# Mutating a minibinder against a HigA family antidote protein

The target was a bacterial addiction module antidote protein of the HigA family.

Target sequence: MKEIRISTHPGVILKEEFIVPLGITQAQLSKDLDVGIKTLSELYNEKRGITPLMALKLSEYFGTTPQFWLNLQNAYDLYKTYQKEKEALSKIAHKVA

Starting binder sequence: SPTPNDYFLSISKGRLPRALPKELVLKMIKVLDILGSGKESFSEEEIEFIREFVKEARKYLREKGLDKEFPDEDFDQFLELVEQ

Modelled complex:
């Protein structure tokens, strides 16, 4: 099994690579995406993940694919889950290997 | 080894797009979308777009005296990963 890489939370990527550099305020983003301020705050603070709906909204807003956002979320979830479950996962026998 | 996307984000650290003019930030967003698509390889058109972005970004960063913070060798390594 390939090593699960350390992955930055997609909310942090959104904030630091997109929102802040483009000068978009959290209030403006909330209005433009029709999403609550609390939801965005939780996303930026790694307390909430990107759902498929949010990925679609972000893709329309920034002109990316929704896959860009969902792939970041998947990588983060794999990293976090692997860190939590590493011992238990190591005990699963490889049936197809 | 890291994916091109992982490597690019690691050298950017949210600081790269803040150092660039808005017009290059918009190009950087397209680069990120290409890198994060889940593909194992990129088309010649995509690779050329990434090369041109890197060329423009390095020129701008050198003109602003930021090439120590964003050294050429990080961009060289990034392009090696993209072109594999």
């Amino acid at each position: 099994m390939k090593e699960i890489r350390i992955s930055t939370h997609p909310g942090v990527i959104l904030k630091e690579e997109f929102i802040v550099p483009l000068g978009i305020t959290q209030a403006q983003l909330s209005k433009d995406l029709d999403v609550g301020i609390k939801t965005l705050s939780e996303l930026y603070n790694e307390k909430r993940g990107i759902t498929p709906l949010m990925a679609l909204k972000l893709s329309e807003y920034f002109g990316t694919t929704p896959q860009f956002w969902l792939n970041l979320q998947n990588a983060y979830d794999l990293y976090k889950t692997y860190q939590k479950e590493k011992e238990a996962l190591s005990k699963i026998a490889h049936k197809v290997a | 080894s890291p994916t091109p996307n992982d490597y690019f984000l690691s050298i950017s650290k949210g600081r790269l797009p803040r150092a660039l003019p808005k017009e290059l930030v918009l190009k950087m967003i397209k680069v990120l979308d290409i890198l994060g698509s889940g593909k194992e390889s990129f088309s010649e058109e995509e690779i050329e777009f990434i090369r041109e972005f890197v060329k423009e970004a390095r020129k701008y960063l050198r003109e602003k005296g930021l090439d120590k913070e964003f050294p050429d060798e990080d961009f060289d390594q990034f392009l090696e990963l993209v072109e594999q």

All structures and effects on binding described here were computed by a predictive model, and none was measured at the bench.

1. K13G was predicted to strengthen binding. Lys13 sat in a binder loop and only grazed target Glu17, as did the glycine that replaced it. The visible gain lay elsewhere, in a new hydrogen bond from the backbone of binder Ser37 to target Asn71. A more flexible loop may have let the binder settle differently, but the contacts at position 13 did not explain the result. This mutant became the parent sequence.

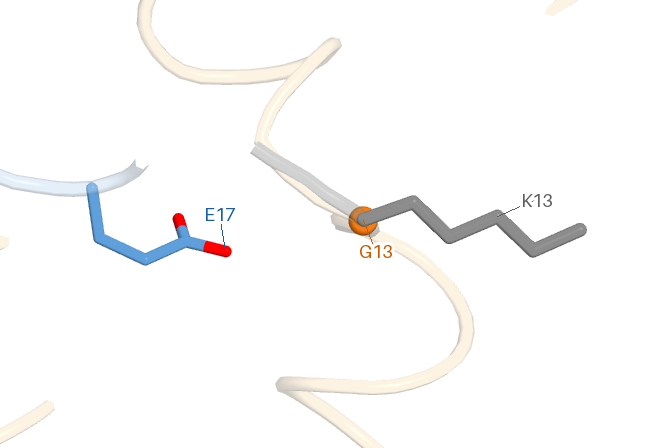
K13G is shown beside target Glu17, with the old side chain in gray, the new one in orange and the target in blue. Each close-up shows one of several predicted models, with close polar atoms joined by dashes; the text follows the consensus of the predictions, so the two can differ.

2. Y60S weakened predicted binding and was not kept. Tyr60 belonged to the binder's fourth helix, and neither it nor the serine made any lasting contact with the target, so the interface offered no explanation. Trading a large aromatic ring for a small polar group may have cost the binder some of its own internal packing.

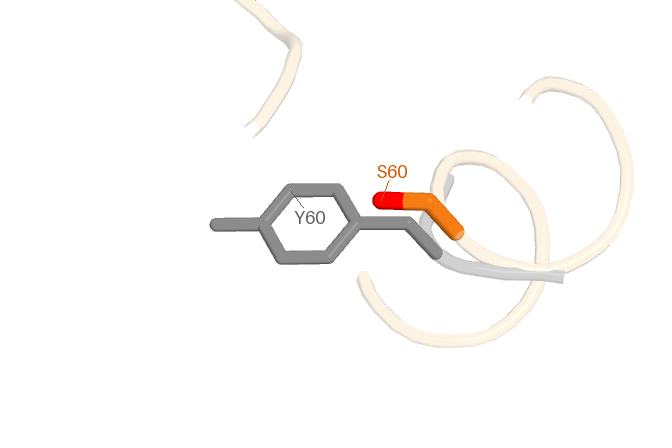
Y60S is shown with no target residue near enough to be drawn.

3. The double mutant V25W/D33H was predicted to weaken binding severely. Both positions lay on the binder's third helix. In the parent sequence, Val25 rested against target Leu22, while Asp33 lay against target Thr64 and Thr65 and hydrogen-bonded to both the backbone and the side chain of Thr65. The mutant could not be placed on the target with any confidence, so there were no new contacts to read. Tryptophan could have crowded a spot suited to valine, and histidine is a poor mimic of a carboxylate, but their effects could not be separated. Both were dropped.

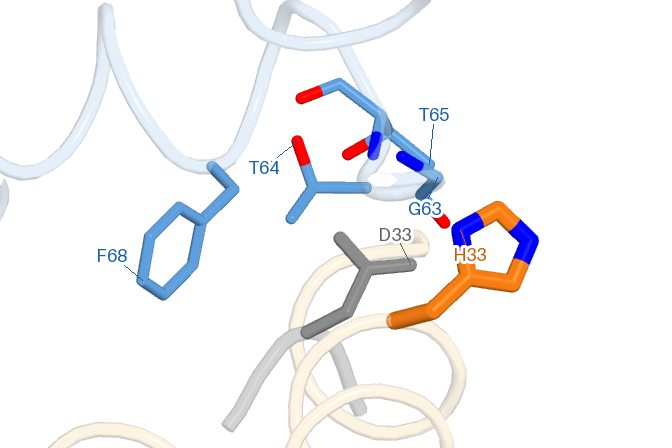
D33H is shown with target Gly63, Thr64, Thr65 and Phe68.

4. With S12T, predicted binding became much weaker, and the parent sequence stood. Ser12, on the binder's first helix, hydrogen-bonded to target Glu17, and threonine preserved that bond. What disappeared was the bond between the binder's Ser37 backbone and target Asn71. Threonine adds a methyl group close to the main chain and is less comfortable in a helix, so it may have nudged the binder's seating, although the contact changes were modest for so large a penalty.

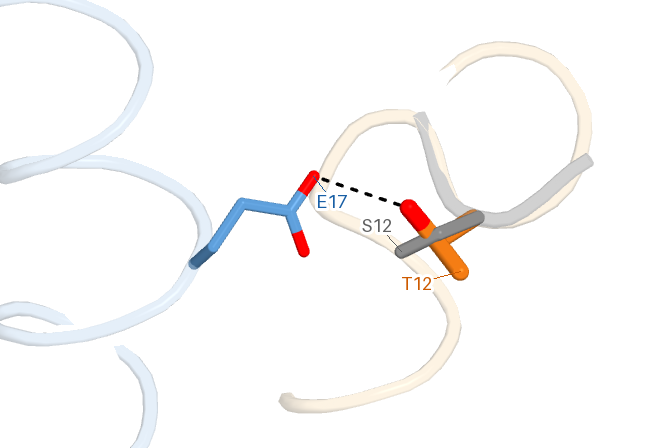
S12T is shown next to target Glu17.

5. P17N was predicted to weaken binding by a wide margin. Pro17, in the binder's second helix, nestled against target Glu17 and Pro21. Asparagine still touched both and added hydrogen bonds to the backbone and side chain of Glu17. A polar amide has to shed water to enter an interface, and the new bonds may not have repaid that cost where a compact nonpolar ring had been. The mutation was discarded.

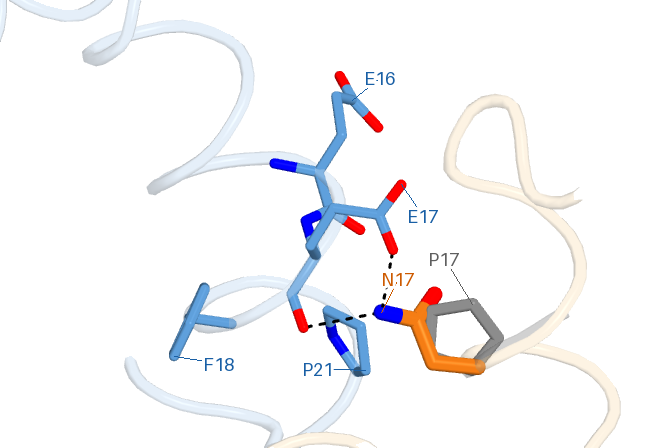
P17N is shown among target Glu16, Glu17, Phe18 and Pro21.

6. D33N caused a large drop in predicted binding and was rejected. Binder Asp33 had been anchored on target Thr64 and Thr65, whereas the asparagine lay against target Gly63 and hydrogen-bonded to its backbone. The whole binder shifted as well. Its Leu9 left target Ile13 and Glu17 for Phe68, and its Ser12 lost the bond to Glu17. Binder Leu26 reached target Leu22, while binder Arg15 came close to another positive charge, target Arg5. Since asparagine is nearly the same shape as aspartate, the likely requirement was the carboxylate itself, which can accept hydrogen bonds through both oxygens.

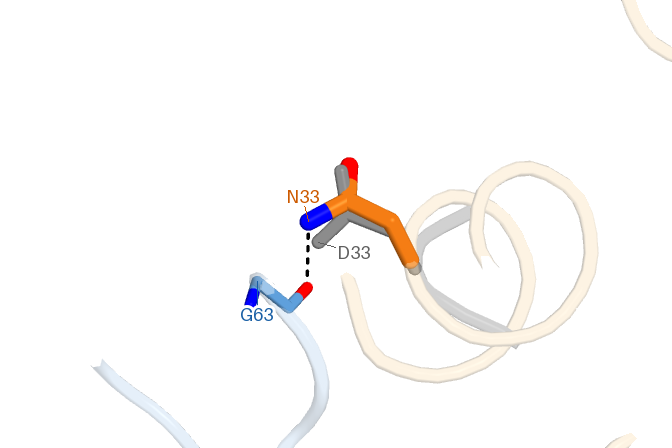
D33N is shown near target Gly63, with the old binder superimposed on the new pose.

7. For P17W/D33Y, the prediction was far weaker binding. The mutations removed the binder proline that met target Glu17 and Pro21 and the aspartate that held target Thr65, and no reliable arrangement of the complex emerged. Large aromatic rings plausibly fitted neither site. Losing Asp33 had already proved costly alone, so this mutant said little about tryptophan at position 17. The parent sequence was retained.

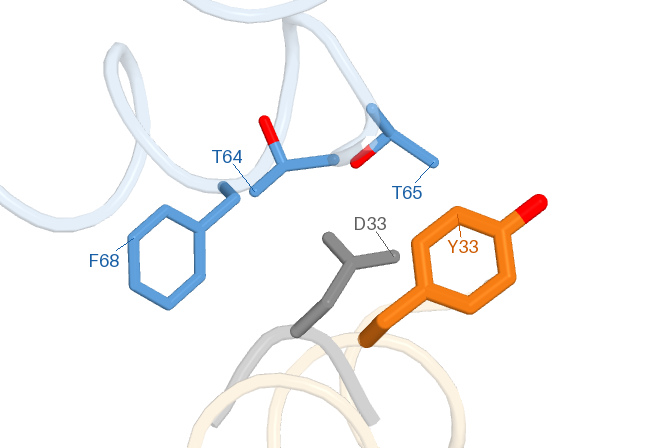
D33Y is shown with target Thr64, Thr65 and Phe68.

8. V25M was predicted to weaken binding sharply and was set aside. Methionine kept the contact that binder Val25 had made with target Leu22, but the salt bridge between binder Arg18 and target Glu16 was lost. The longer side chain may have needed more room and displaced the neighboring second helix. Hydrophobic character alone did not seem to be enough at this position.

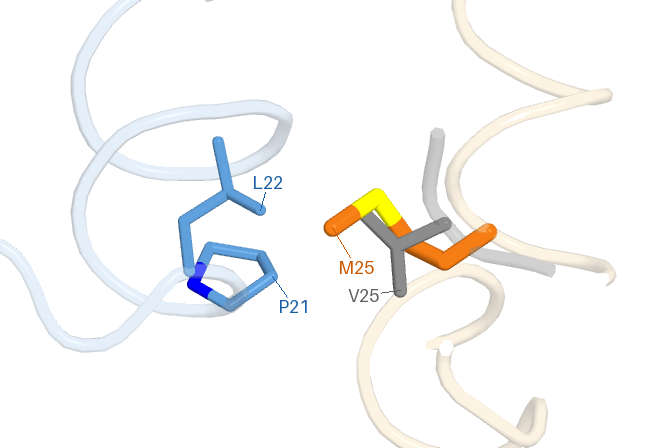
V25M is shown against target Pro21 and Leu22.

9. N5L strengthened predicted binding. Position 5 lay on the binder's first helix at the rim of the interface, where asparagine and leucine alike only brushed target Leu72. No new contact accounted for the gain. Leucine favors a helix more than asparagine does and is a more natural neighbor for a nonpolar target residue, and either property could have helped. The mutation joined K13G in the parent sequence.

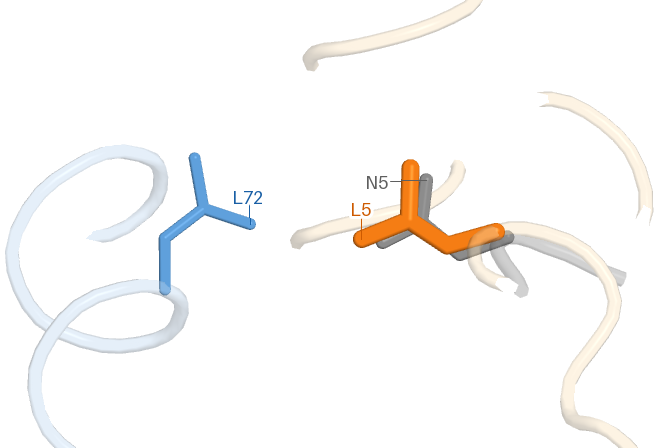
N5L is shown beside target Leu72.

10. The P17R mutant was predicted to bind much more weakly than the parent sequence and went no further. Arginine maintained the binder proline's contacts with target Glu17 and Pro21 and added a hydrogen bond to the backbone of target Glu16. It formed no salt bridge, despite the two glutamates nearby. As with asparagine, an extra hydrogen bond accompanied a poorer result, which suggested that the site preferred something small and nonpolar.

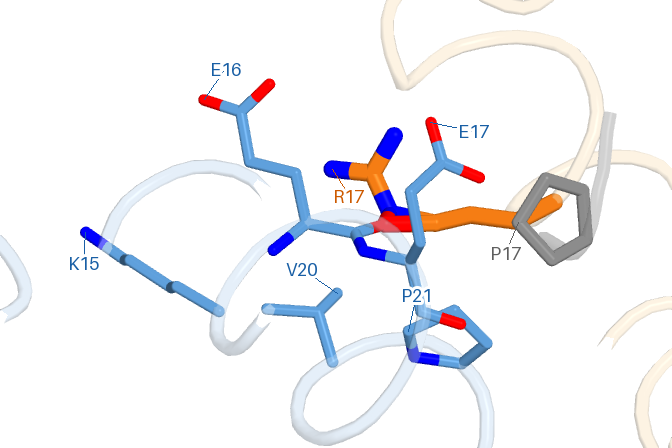
P17R is shown with target Lys15, Glu16, Glu17, Val20 and Pro21.

11. Together, the mutations F8L/P17A were predicted to strengthen binding. Position 8, on the binder's first helix, had no persistent contact with the target as either phenylalanine or leucine. Binder Ala17 stayed against target Pro21 but gave up the proline's contact with Glu17. On the third helix, binder Val25 now reached target Pro21 and binder Leu26 met target Leu22. A small alanine may have let that helix close onto the hydrophobic patch, or Leu8 may have adjusted the binder's core; neither mutation was tested alone. Both were carried into the parent sequence.

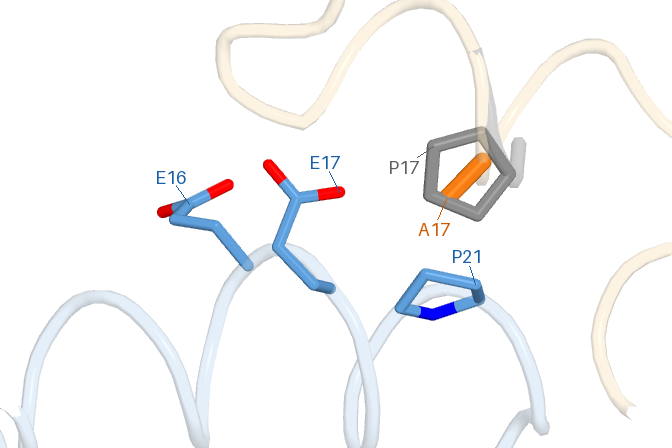
P17A is shown with target Glu16, Glu17 and Pro21.

12. L9N greatly weakened binding in the prediction. From the binder's first helix, Leu9 had leaned on target Ile13 and Glu17. Asparagine held on to Ile13 alone, and the contact between binder Leu26 and target Leu22 also vanished. A shorter, polar side chain was probably a poor cover for the isoleucine and the aliphatic stem of the glutamate. Leu9 stayed.

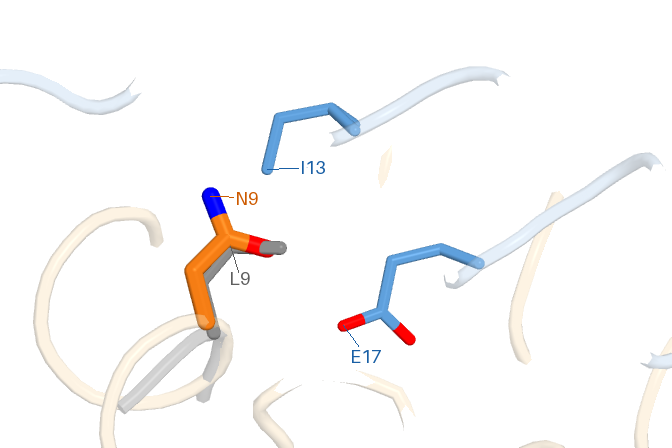
L9N is shown facing target Ile13 and Glu17.

13. G13K, which reversed the first mutation, left predicted binding essentially unchanged. Where the binder's glycine had only skimmed target Glu17, the restored lysine hydrogen-bonded to it through its main chain. The earlier advantage of glycine therefore seemed to depend on the surrounding sequence, which had since changed at positions 5, 8 and 17. The parent sequence kept Gly13.

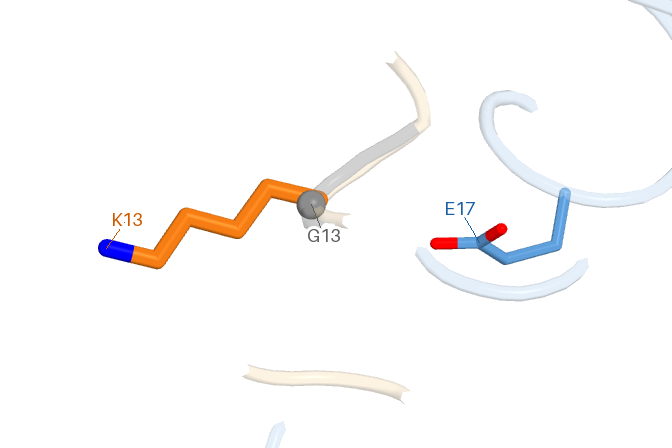
G13K is shown next to target Glu17.

14. A17K/S37L was predicted to weaken binding heavily, and neither mutation was adopted. Binder Lys17 touched target Glu17 and Pro21, forming a salt bridge with the glutamate and a hydrogen bond to its backbone. In the loop after the third helix, binder Leu37 preserved the serine's main-chain bond to target Asn71 and added a contact with target Thr65. Against these gains, binder Val25 lost target Pro21 and Leu22, and binder Leu26 also came away from Leu22. The lost hydrophobic packing probably outweighed the new interactions. Blaming the lysine would fit the earlier results at position 17, but Leu37 could have contributed too.

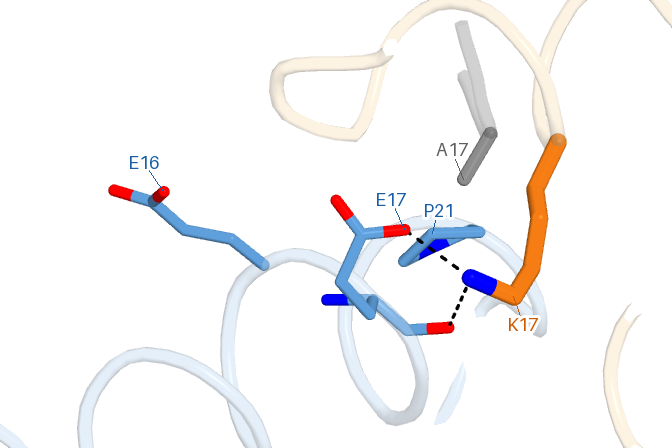
A17K is shown with target Glu16, Glu17 and Pro21.

15. L26M made no appreciable difference to predicted binding. Leu26, on the binder's third helix, had sat against target Leu22, and methionine made only glancing contact there. That contact could apparently loosen at little cost, perhaps because binder Lys22 and Val25 also covered the same target leucine. The parent sequence remained as it was.

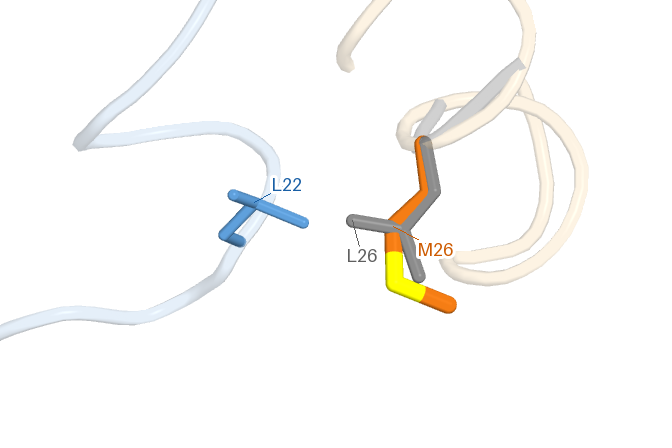
L26M is shown beside target Leu22.

16. Predicted binding was about the same with L5I, which was not taken forward. Binder Leu5 lay at the fringe of target Phe68 and Leu72, whereas isoleucine pressed more firmly on Phe68. The closer contact brought no benefit, suggesting that this rim position accepted either aliphatic shape.

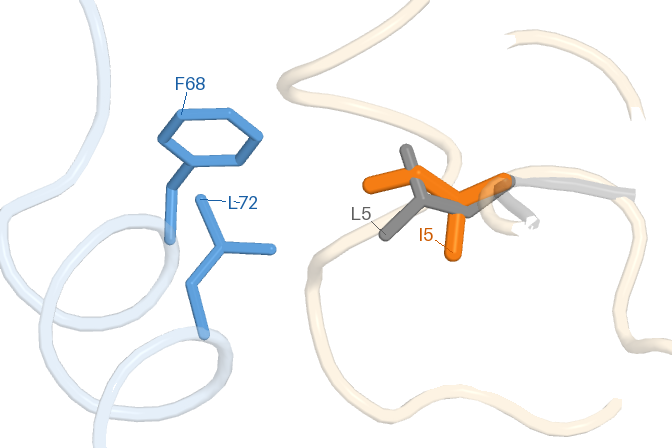
L5I is shown with target Phe68 and Leu72.

17. L9Y/I29L was predicted to weaken binding substantially. Binder Tyr9 kept the leucine's contacts with target Ile13 and Glu17 and extended to Thr8 and Val12. On the third helix, binder Leu29 met target Phe18, as isoleucine had. Elsewhere, the backbone of binder Ser1 gained a hydrogen bond to target Arg5, and binder Leu32 reached Glu17. However, the binder lost the salt bridge from its Asp6 to target Arg5, the hydrogen bond from its Ser12 to Glu17, and the contact of its Lys22 with target Leu22. The bulky tyrosine may have levered the first helix out of position, though a role for I29L could not be excluded. Both were left behind.

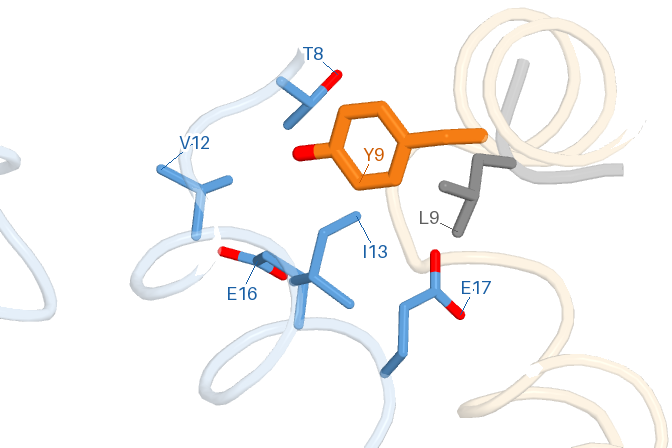
L9Y is shown among target Thr8, Val12, Ile13, Glu16 and Glu17.

The best design was mutant 11, which carried N5L/F8L/K13G/P17A relative to the start. It was predicted to bind far more strongly than the starting binder, and its interface was modelled with confidence.

Final binder sequence: SPTPLDYLLSISGGRLARALPKELVLKMIKVLDILGSGKESFSEEEIEFIREFVKEARKYLREKGLDKEFPDEDFDQFLELVEQ

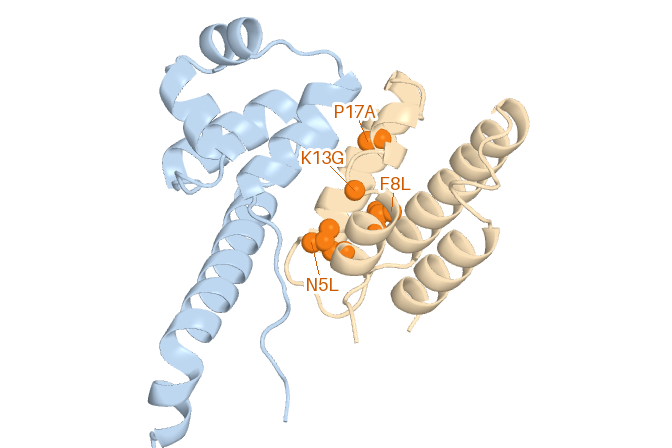
The whole final complex is shown with the target in pale blue, the binder in pale orange and the side chains that differ from the start as orange spheres.

The predictions favored a binder that covered the target's nonpolar surface with aliphatic side chains of modest size. Binder Leu9 lay on target Ile13 and Glu17, binder Ile29 and Leu32 shared target Phe18, and Leu32 also reached target Phe68. Binder Ala17, Lys22, Val25 and Leu26 enclosed target Pro21 and Leu22. Position 17 did best with a small nonpolar residue, alanine or proline, position 25 with a compact valine, and position 9 with leucine. There was more latitude at position 5, which took leucine or isoleucine, at position 26, which took leucine or methionine, and at position 13, where glycine and lysine were equivalent in the final background.

Among the polar contacts, the predictions favored a carboxylate at binder position 33 for target Thr65, and serine over threonine at position 12 for target Glu17. The best design also retained salt bridges from binder Asp6 to target Arg5 and from binder Arg18 to target Glu16, along with main-chain hydrogen bonds from binder Gly14 to target Glu17 and from binder Gly36 and Ser37 to target Asn71. The changes to avoid, on this computed evidence, were replacing Asp33, putting a polar or long side chain at position 17, lengthening Val25, making position 9 polar, and cutting Tyr60 down to serine even though it lay outside the interface. Extra hydrogen bonds or salt bridges did not rescue predicted binding when they came with the loss of the existing fit.